Substitutions in a nanobody directed at Advenella azurin

The target is azurin from Advenella, a member of a family of small copper proteins that transfer electrons. The site is made almost entirely of loops and is rich in methionine, proline and aromatic side chains.

Target sequence: MKMKSQLVCAVLLSAAPLLGWAQSCEVTVESSDTMRYSMRSISVPKSCETFKVTLKHTGRMPKTAMGHNWVLGKSSEIDAIIKDGQKAGSEHDFLKPDDTRIIAKTALIGGGETADTTITTSNLKPGESYTFICSYPGHWSMMRGTLKLEA

Starting binder, a 124-residue nanobody: QVQLQESGGGLVQAGGSLRLSCTVSGRNPSPIMQGWFRQAAGKGREFVAAMILLDGTIYHTDSVKGRFTISKDSAKNTMYLQMNSLKPEDTAVYYCAHKGYVLTGDGGIFTMNWGQGTQVTVSS

Co-folded model of the target and the binder:
Amino acid sequence: MKMKSQLVCAVLLSAAPLLGWAQSCEVTVESSDTMRYSMRSISVPKSCETFKVTLKHTGRMPKTAMGHNWVLGKSSEIDAIIKDGQKAGSEHDFLKPDDTRIIAKTALIGGGETADTTITTSNLKPGESYTFICSYPGHWSMMRGTLKLEA
Amino acid sequence: QVQLQESGGGLVQAGGSLRLSCTVSGRNPSPIMQGWFRQAAGKGREFVAAMILLDGTIYHTDSVKGRFTISKDSAKNTMYLQMNSLKPEDTAVYYCAHKGYVLTGDGGIFTMNWGQGTQVTVSS
Repeated sequence: MKMKSQLVCAVLLSAAPLLGWAQSCEVTVESSDTMRYSMRSISVPKSCETFKVTLKHTGRMPKTAMGHNWVLGKSSEIDAIIKDGQKAGSEHDFLKPDDTRIIAKTALIGGGETADTTITTSNLKPGESYTFICSYPGHWSMMRGTLKLEA
Repeated sequence: QVQLQESGGGLVQAGGSLRLSCTVSGRNPSPIMQGWFRQAAGKGREFVAAMILLDGTIYHTDSVKGRFTISKDSAKNTMYLQMNSLKPEDTAVYYCAHKGYVLTGDGGIFTMNWGQGTQVTVSS
């Protein structure tokens, strides 16, 4: 008989490999009708050549009333990015066209939508402070966080 | 320069009702949305309910749907939040919120304004 207790062996196979994948070079950020991001800080592994940020809008409100994006810049420049973006208006997702201070950005999205962007990691400096925000007017004070390159 | 004045908060027993009011005054830009957010002690501010003012469409967060009703009296420039079947977890400071659009010399600017907040406490 080979009616063995090998059921245990099958269980051991699946857990470890899947966990290793989920945290390497991407992150999903949720936003909602509560006007909040799901996280306040993002660490980019130094080993990543590129880092993907996916923004999901889990709310129901339309873009025109509760639009969200994810916009990354140096912390020292983020206020100027916001100010120039508000002046640029809704036809430009409240971002200055061709703003070279913006390191990465998603499109502005409404409830039920998803957008993404990719950061080239070599554009980040260790020890530099980076801030991400939503550029929709009035959102950035509640919708903000920090991003850093891991040492 | 929109000014928002909330009223109607207070202490109520679980299962009870309250009606919050938000009166809009001052320079009122073209309104886009009015609604209510709330902040429980030690928590972030969260969405409760809103009305899109162009077409009257109403949104509620899931936890209040069927219990809270948002309405507007345009003659009084006042928005209401009727809160029924109140639960202890509804205890929070409730803020009126207003999104508007203001024309400037070089284009339009979207605005977001908040009231001072009114305390709602639901005892068990």

Numbering runs sequentially along each chain, without an antibody scheme. All structures and outcomes here are computed, and none has experimental support.

At the start, the binder's framework residues F37, F47, R45 and W114 cover target D33, T34, M35, M61 and M142. Binder M33 in CDR1 and Y59 in CDR2 lie against the target's R60–P62 stretch, and binder D62 forms a salt bridge with R60. From CDR3, K99, F110 and M112 reach the target's Y136–H139 loop. Each variant is made from the best design so far, called the baseline, and compared with it.

1. F110L. By the model's reckoning, this variant is a much stronger binder than the baseline. In CDR3, F110 rests against target S90, F94 and P137. Leucine keeps F94 and P137, gives up S90, adds Y136, and makes a backbone hydrogen bond to Q86, in a target helix. Binder I32 and I109 also come into contact with target A65 and Q86, respectively. The smaller aliphatic side chain may let the loop settle closer among the target's rings. F110L enters the baseline.

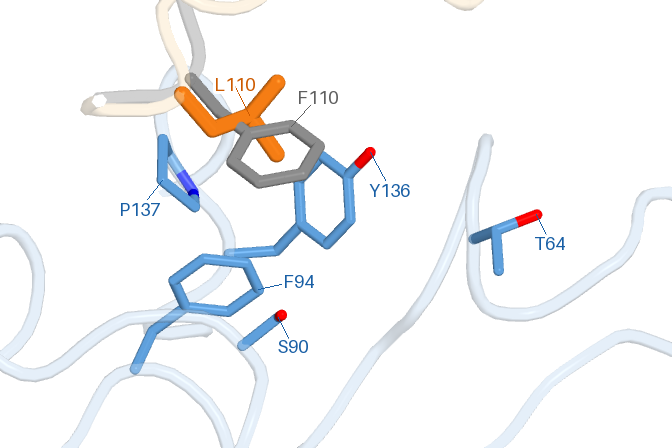
F110L beside target F94, Y136 and P137, with the old side chain in gray, the new one in orange and target residues in blue. The close-ups each come from a single predicted structure, whose polar contacts are dashed; the text counts only contacts that most of the models share.

2. I32V, Y59E and L110S. Predicted affinity falls far below the baseline. The model cannot place this variant reliably, so its contacts are unknown. The substitutions shorten the CDR1 side chain at target A65, replace the ring lying along R60, M61 and P62 with a carboxylate, and put a small polar group where leucine meets F94, Y136 and P137. Each removes nonpolar surface, a plausible cost, but their shares cannot be separated.

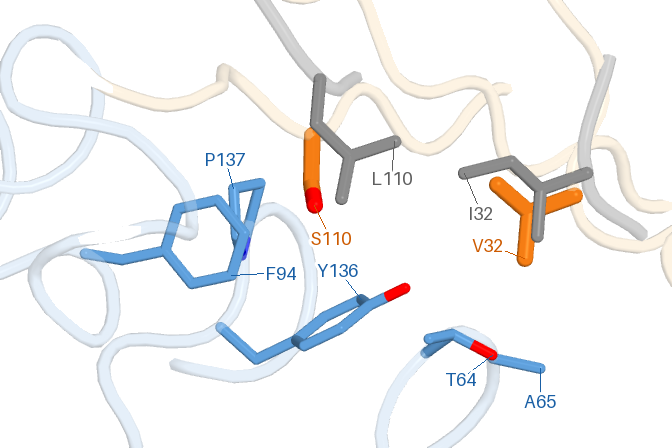
L110S and I32V, overlaid on the earlier design's pose, near target A65, F94, Y136 and P137.

3. Y101V. This substitution likely disfavors complex formation, and strongly. Binder Y101, in CDR3, only grazes target S90, yet the valine variant has no dependable docked position. So light a contact does not explain the loss. The tyrosine may help shape CDR3 itself.

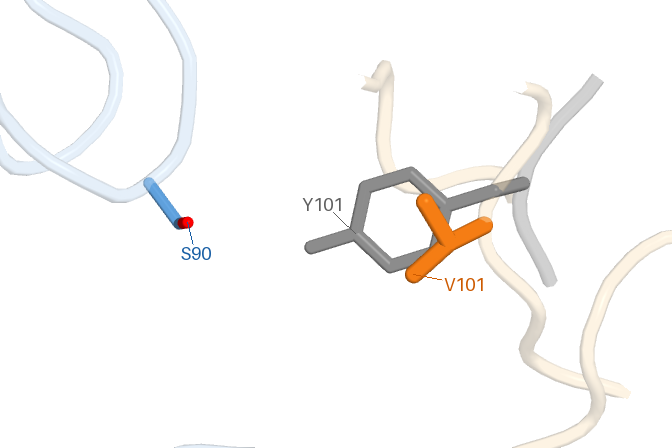
Y101V near target S90.

4. I109Y. The change is predicted to be highly unfavorable for binding. Binder I109 leans against target Q86, the residue that also hydrogen-bonds to the backbone of neighboring L110. With tyrosine, the model finds no convincing complex. A long, rigid ring may be hard to accommodate where CDR3 meets the helix.

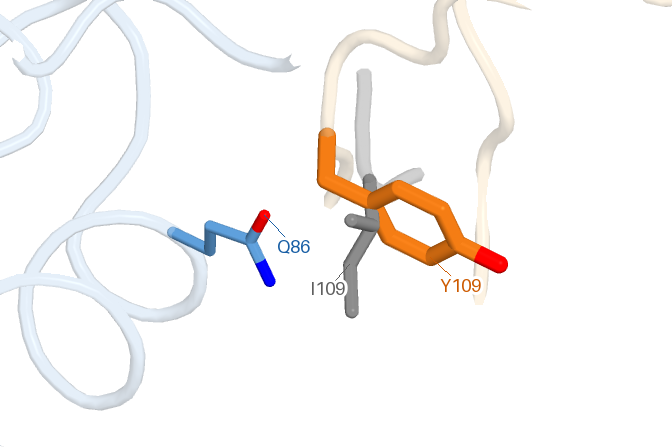
I109Y beside target Q86.

5. M112F. Of the baseline and this variant, the better predicted binder is the baseline, by a wide margin. Binder M112, late in CDR3, lies against target M35 and G138, and the variant's placement is uncertain. Phenylalanine is also hydrophobic, so shape is the likelier problem: methionine can bend along the backbone surface that a glycine exposes, whereas a ring cannot.

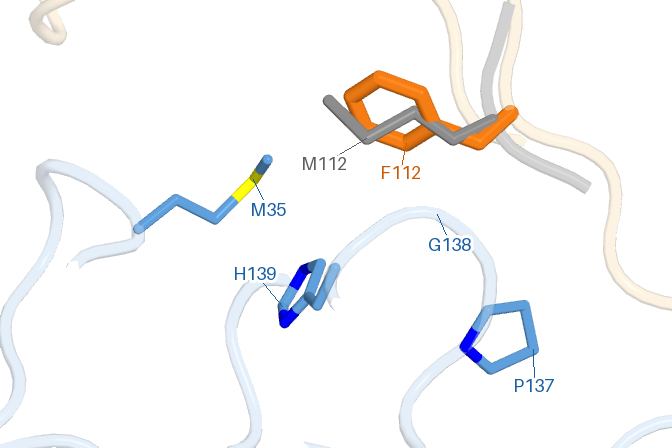
M112F, overlaid on the earlier design's pose, near target M35 and G138.

6. K99L, L110I and M112Y. The model rates this variant a far weaker binder than the baseline and gives it no reliable arrangement. Binder K99 hydrogen-bonds to target H139 and the backbone of A65, which leucine's side chain cannot do. Isoleucine moves the branch point at 110, and tyrosine puts a ring at 112, as in variant 5. Any of these could contribute.

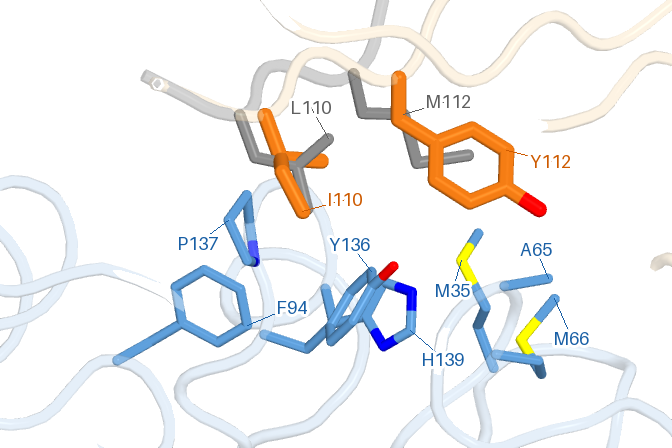
L110I and M112Y near target M35, F94, Y136 and P137.

7. L53P. Computed affinity roughly matches the baseline. This CDR2 position makes no persistent contact with the target as either leucine or proline, and the loop apparently tolerates proline's backbone constraint. With no clear gain, the baseline keeps L53.

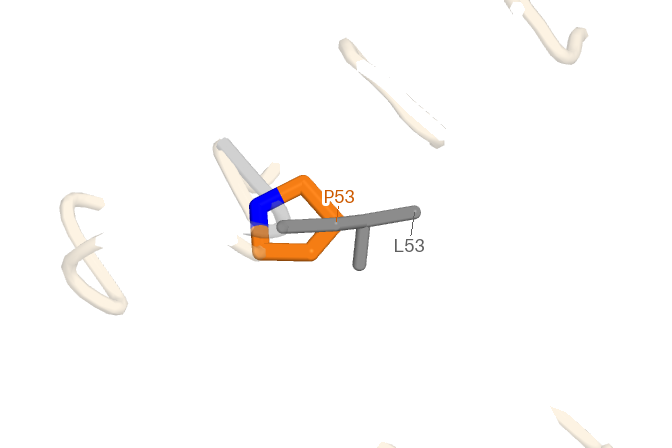
L53P, with no target residue close enough to be drawn.

8. I52A. This substitution likely works heavily against complex formation. Binder I52, next to the tolerant position just tested, only brushes target M61 and A65, but truncating it leaves the model unsure where the nanobody sits. The direct contacts seem too slight to account for this. Isoleucine may brace the surrounding binder residues or shield the interface edge from water.

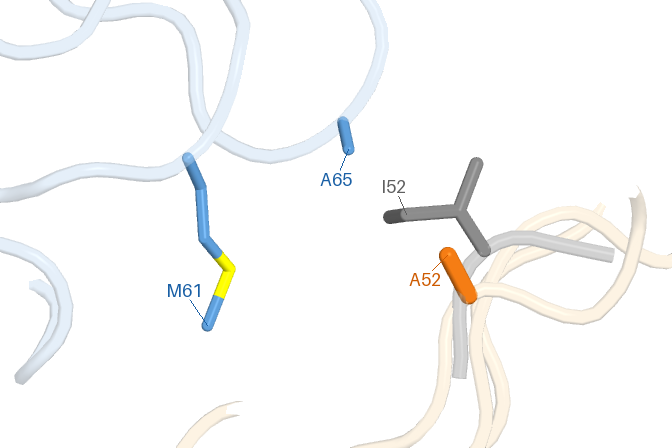
I52A near target M61 and A65.

9. M33W, I109S and M112Q. Together these are unfavorable for predicted binding. Tryptophan extends the reach of binder position 33 from target M61 to A65 and M66, with a hydrogen bond to the A65 backbone, and binder A50 now meets M61. However, S109 lets go of target Q86, and Q112 keeps M35 but loses G138. Binder K99 trades its backbone partner, target A65, for P137, and the L110 backbone bond to Q86 disappears. The losses along CDR3 may outweigh the gains in CDR1, though no substitution is isolated.

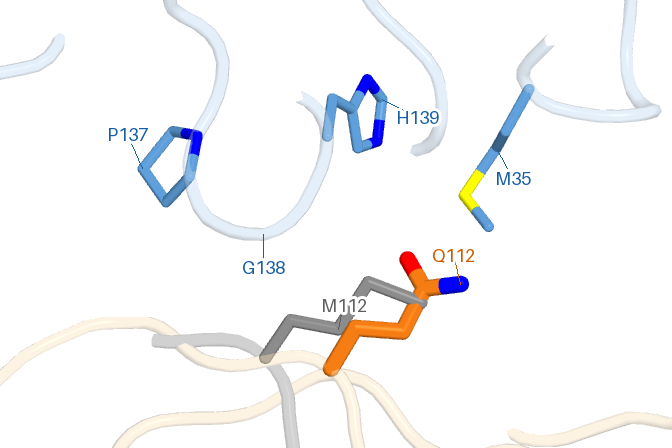
M112Q near target M35, P137 and G138.

10. L110W. Between baseline and variant, the prediction strongly prefers the baseline. Tryptophan retains the backbone hydrogen bond to target Q86 and the contacts with F94 and P137, but loses Y136. The starting phenylalanine also misses Y136. This suggests that leucine fits a recess that aromatic side chains fill poorly, and that the Q86 bond alone is not enough.

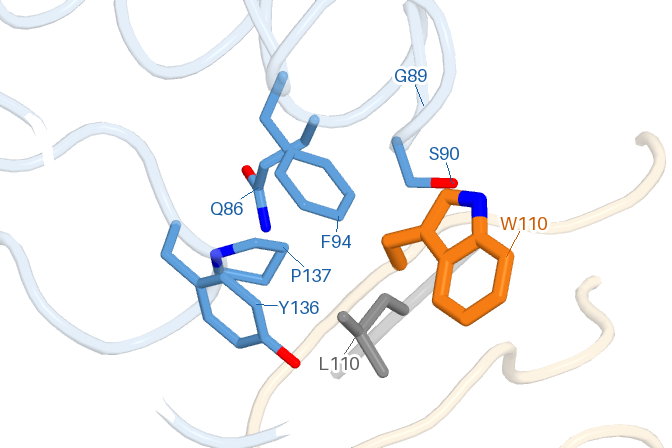
L110W among target Q86, F94, Y136 and P137.

11. K99R, I109V and L110F. As modelled, this variant binds much more weakly than the baseline and has no trustworthy position on the target. It reverses the gain of variant 1, shortens the side chain at target Q86, and puts a bulkier charged group by A65 and H139. The starting design docks with F110, so the reversion alone probably does not explain the whole loss.

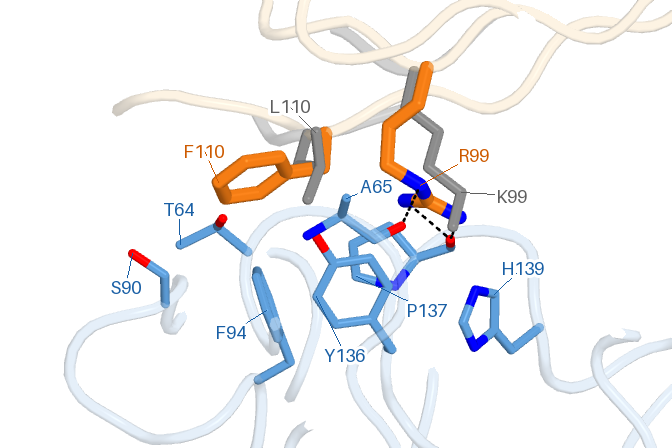
K99R and L110F near target A65, F94, Y136, P137 and H139.

12. I52A, L110F and T111V. Expected affinity drops sharply relative to the baseline, with no well-defined complex. I52A and phenylalanine at 110 each compare poorly in isolation, which is enough to account for the result. Binder T111 makes only glancing contact with target Q86, and the effect of replacing its hydroxyl with a methyl group remains unknown.

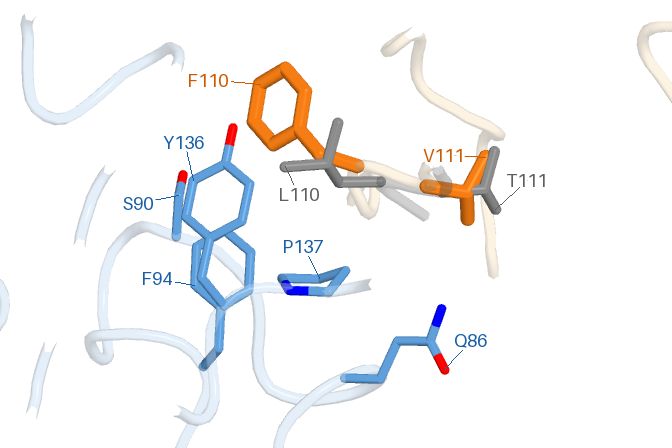
L110F and T111V, overlaid on the earlier design's pose, near target Q86, F94, Y136 and P137.

13. I32V, A50S and M112Y. This combination likely hinders complex formation severely, and the model settles on no binding mode. Valine trims the side chain at target A65, while serine adds a hydroxyl in CDR2 at the fringe of target M61. Tyrosine again brings a ring to M35 and G138. Variant 5 makes that ring the leading suspect, without clearing the other substitutions.

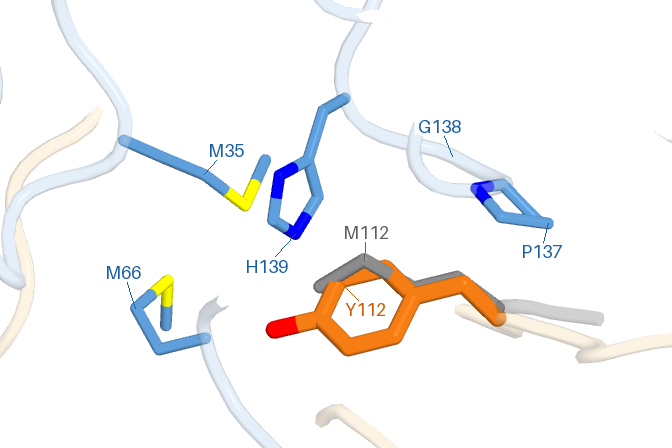
M112Y, overlaid on the earlier design's pose, near target M35 and G138.

14. M112W. The substitution is computed to be very unfavorable for binding. Methionine's fit against target M35 and G138 gives way to an unresolved placement. Every aromatic tried at 112 has this result, whereas variant 9, with flexible glutamine there, still docks. The space appears to suit a slender side chain.

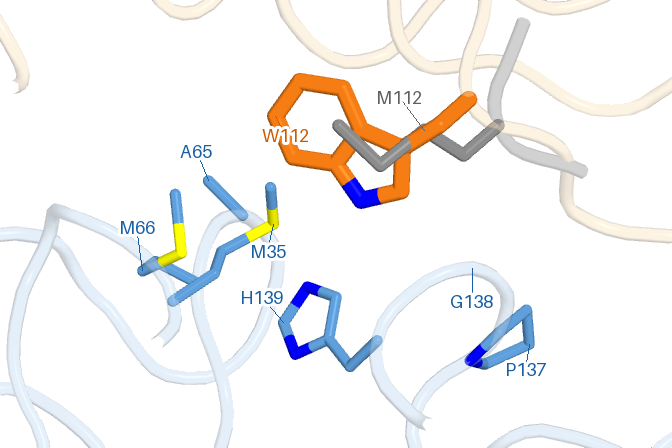
M112W near target M35, G138 and H139.

15. K99R, L110V and M112Q. Of the two designs, the baseline is by far the better predicted binder, and the variant cannot be placed with confidence. Arginine changes the hydrogen-bonding geometry at target A65 and H139, valine may be too short to span F94, Y136 and P137, and glutamine adds polarity beside M35. Both arginine variants fare badly, but both also give up L110, so arginine's own effect is unsettled.

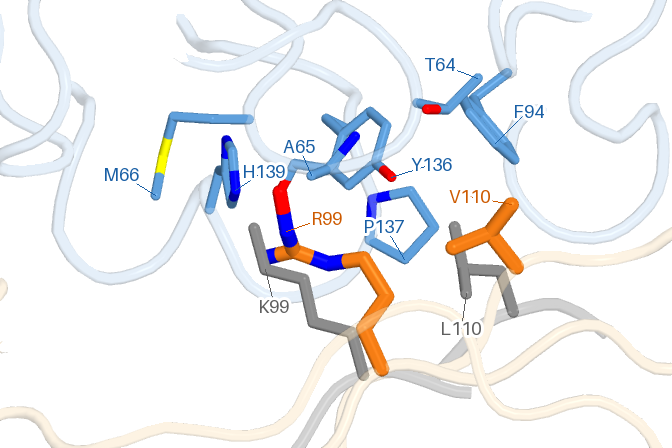
K99R and L110V near target A65, F94, Y136, P137 and H139.

16. M33F, L54E and K99Q. By the model's estimate, this variant is a stronger binder than the baseline. Binder F33 keeps target M61 and adds A65 and M66, as tryptophan does in variant 9; aromatic rings generally pair well with methionine. Q99 gives up lysine's hydrogen bonds to A65 and H139, but stays against Y136 and now hydrogen-bonds to it. A neutral amide may be easier to bury here than a charge. Binder F47 gains a backbone hydrogen bond to target T34, while CDR2 position 54 stays clear of the target before and after. No single substitution can be credited, and all three are kept.

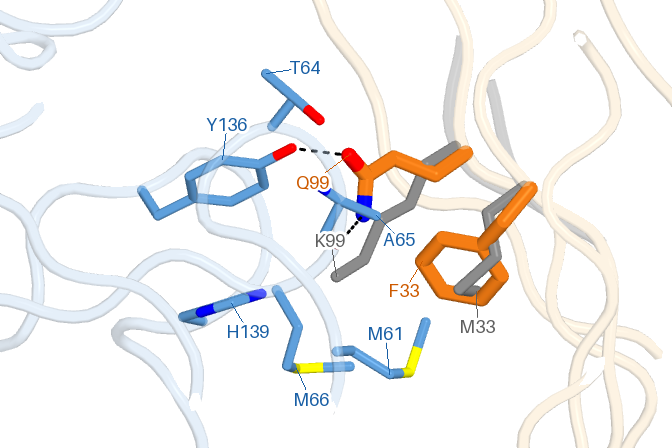
K99Q and M33F near target M61, A65, M66, Y136 and H139.

Variant 16 is the best design overall. It carries M33F, L54E, K99Q and F110L, has a confidently modelled interface, and is predicted to bind far better than the starting nanobody.

Final sequence: QVQLQESGGGLVQAGGSLRLSCTVSGRNPSPIFQGWFRQAAGKGREFVAAMILEDGTIYHTDSVKGRFTISKDSAKNTMYLQMNSLKPEDTAVYYCAHQGYVLTGDGGILTMNWGQGTQVTVSS

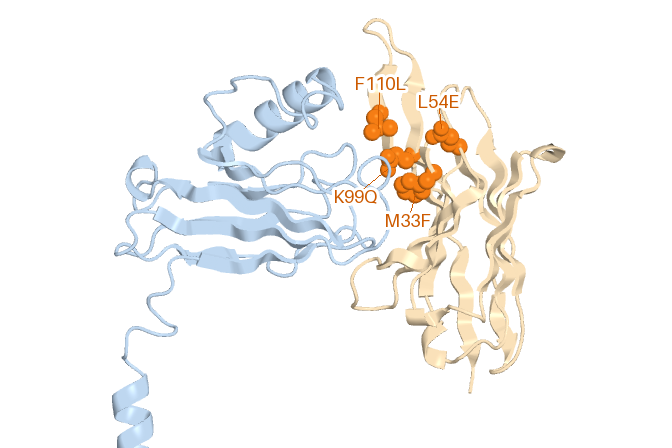
The whole final complex, with the target in pale blue, the binder in pale orange and side chains that differ from the start as orange spheres.

For this target, the predictions favor a largely nonpolar binding face with closely fitted shapes. The clearest preferences are leucine at binder 110, against target F94, Y136 and P137, and slender methionine at 112, against M35. Aromatic rings do poorly at both. A ring does appear to suit binder 33, over target M61, A65 and M66, together with glutamine at 99 bonding to Y136, although these are supported only in combination.

The rest of the modelled interface rests on binder I32 at target A65, Y59 along R60–P62, and framework F37, F47, R45 and W114 over D33–M35 and M142. Those framework positions are untested. The predictions argue against tyrosine at 109 and against shrinking I52 or Y101, despite their light contacts, while position 53, away from the target, tolerates proline.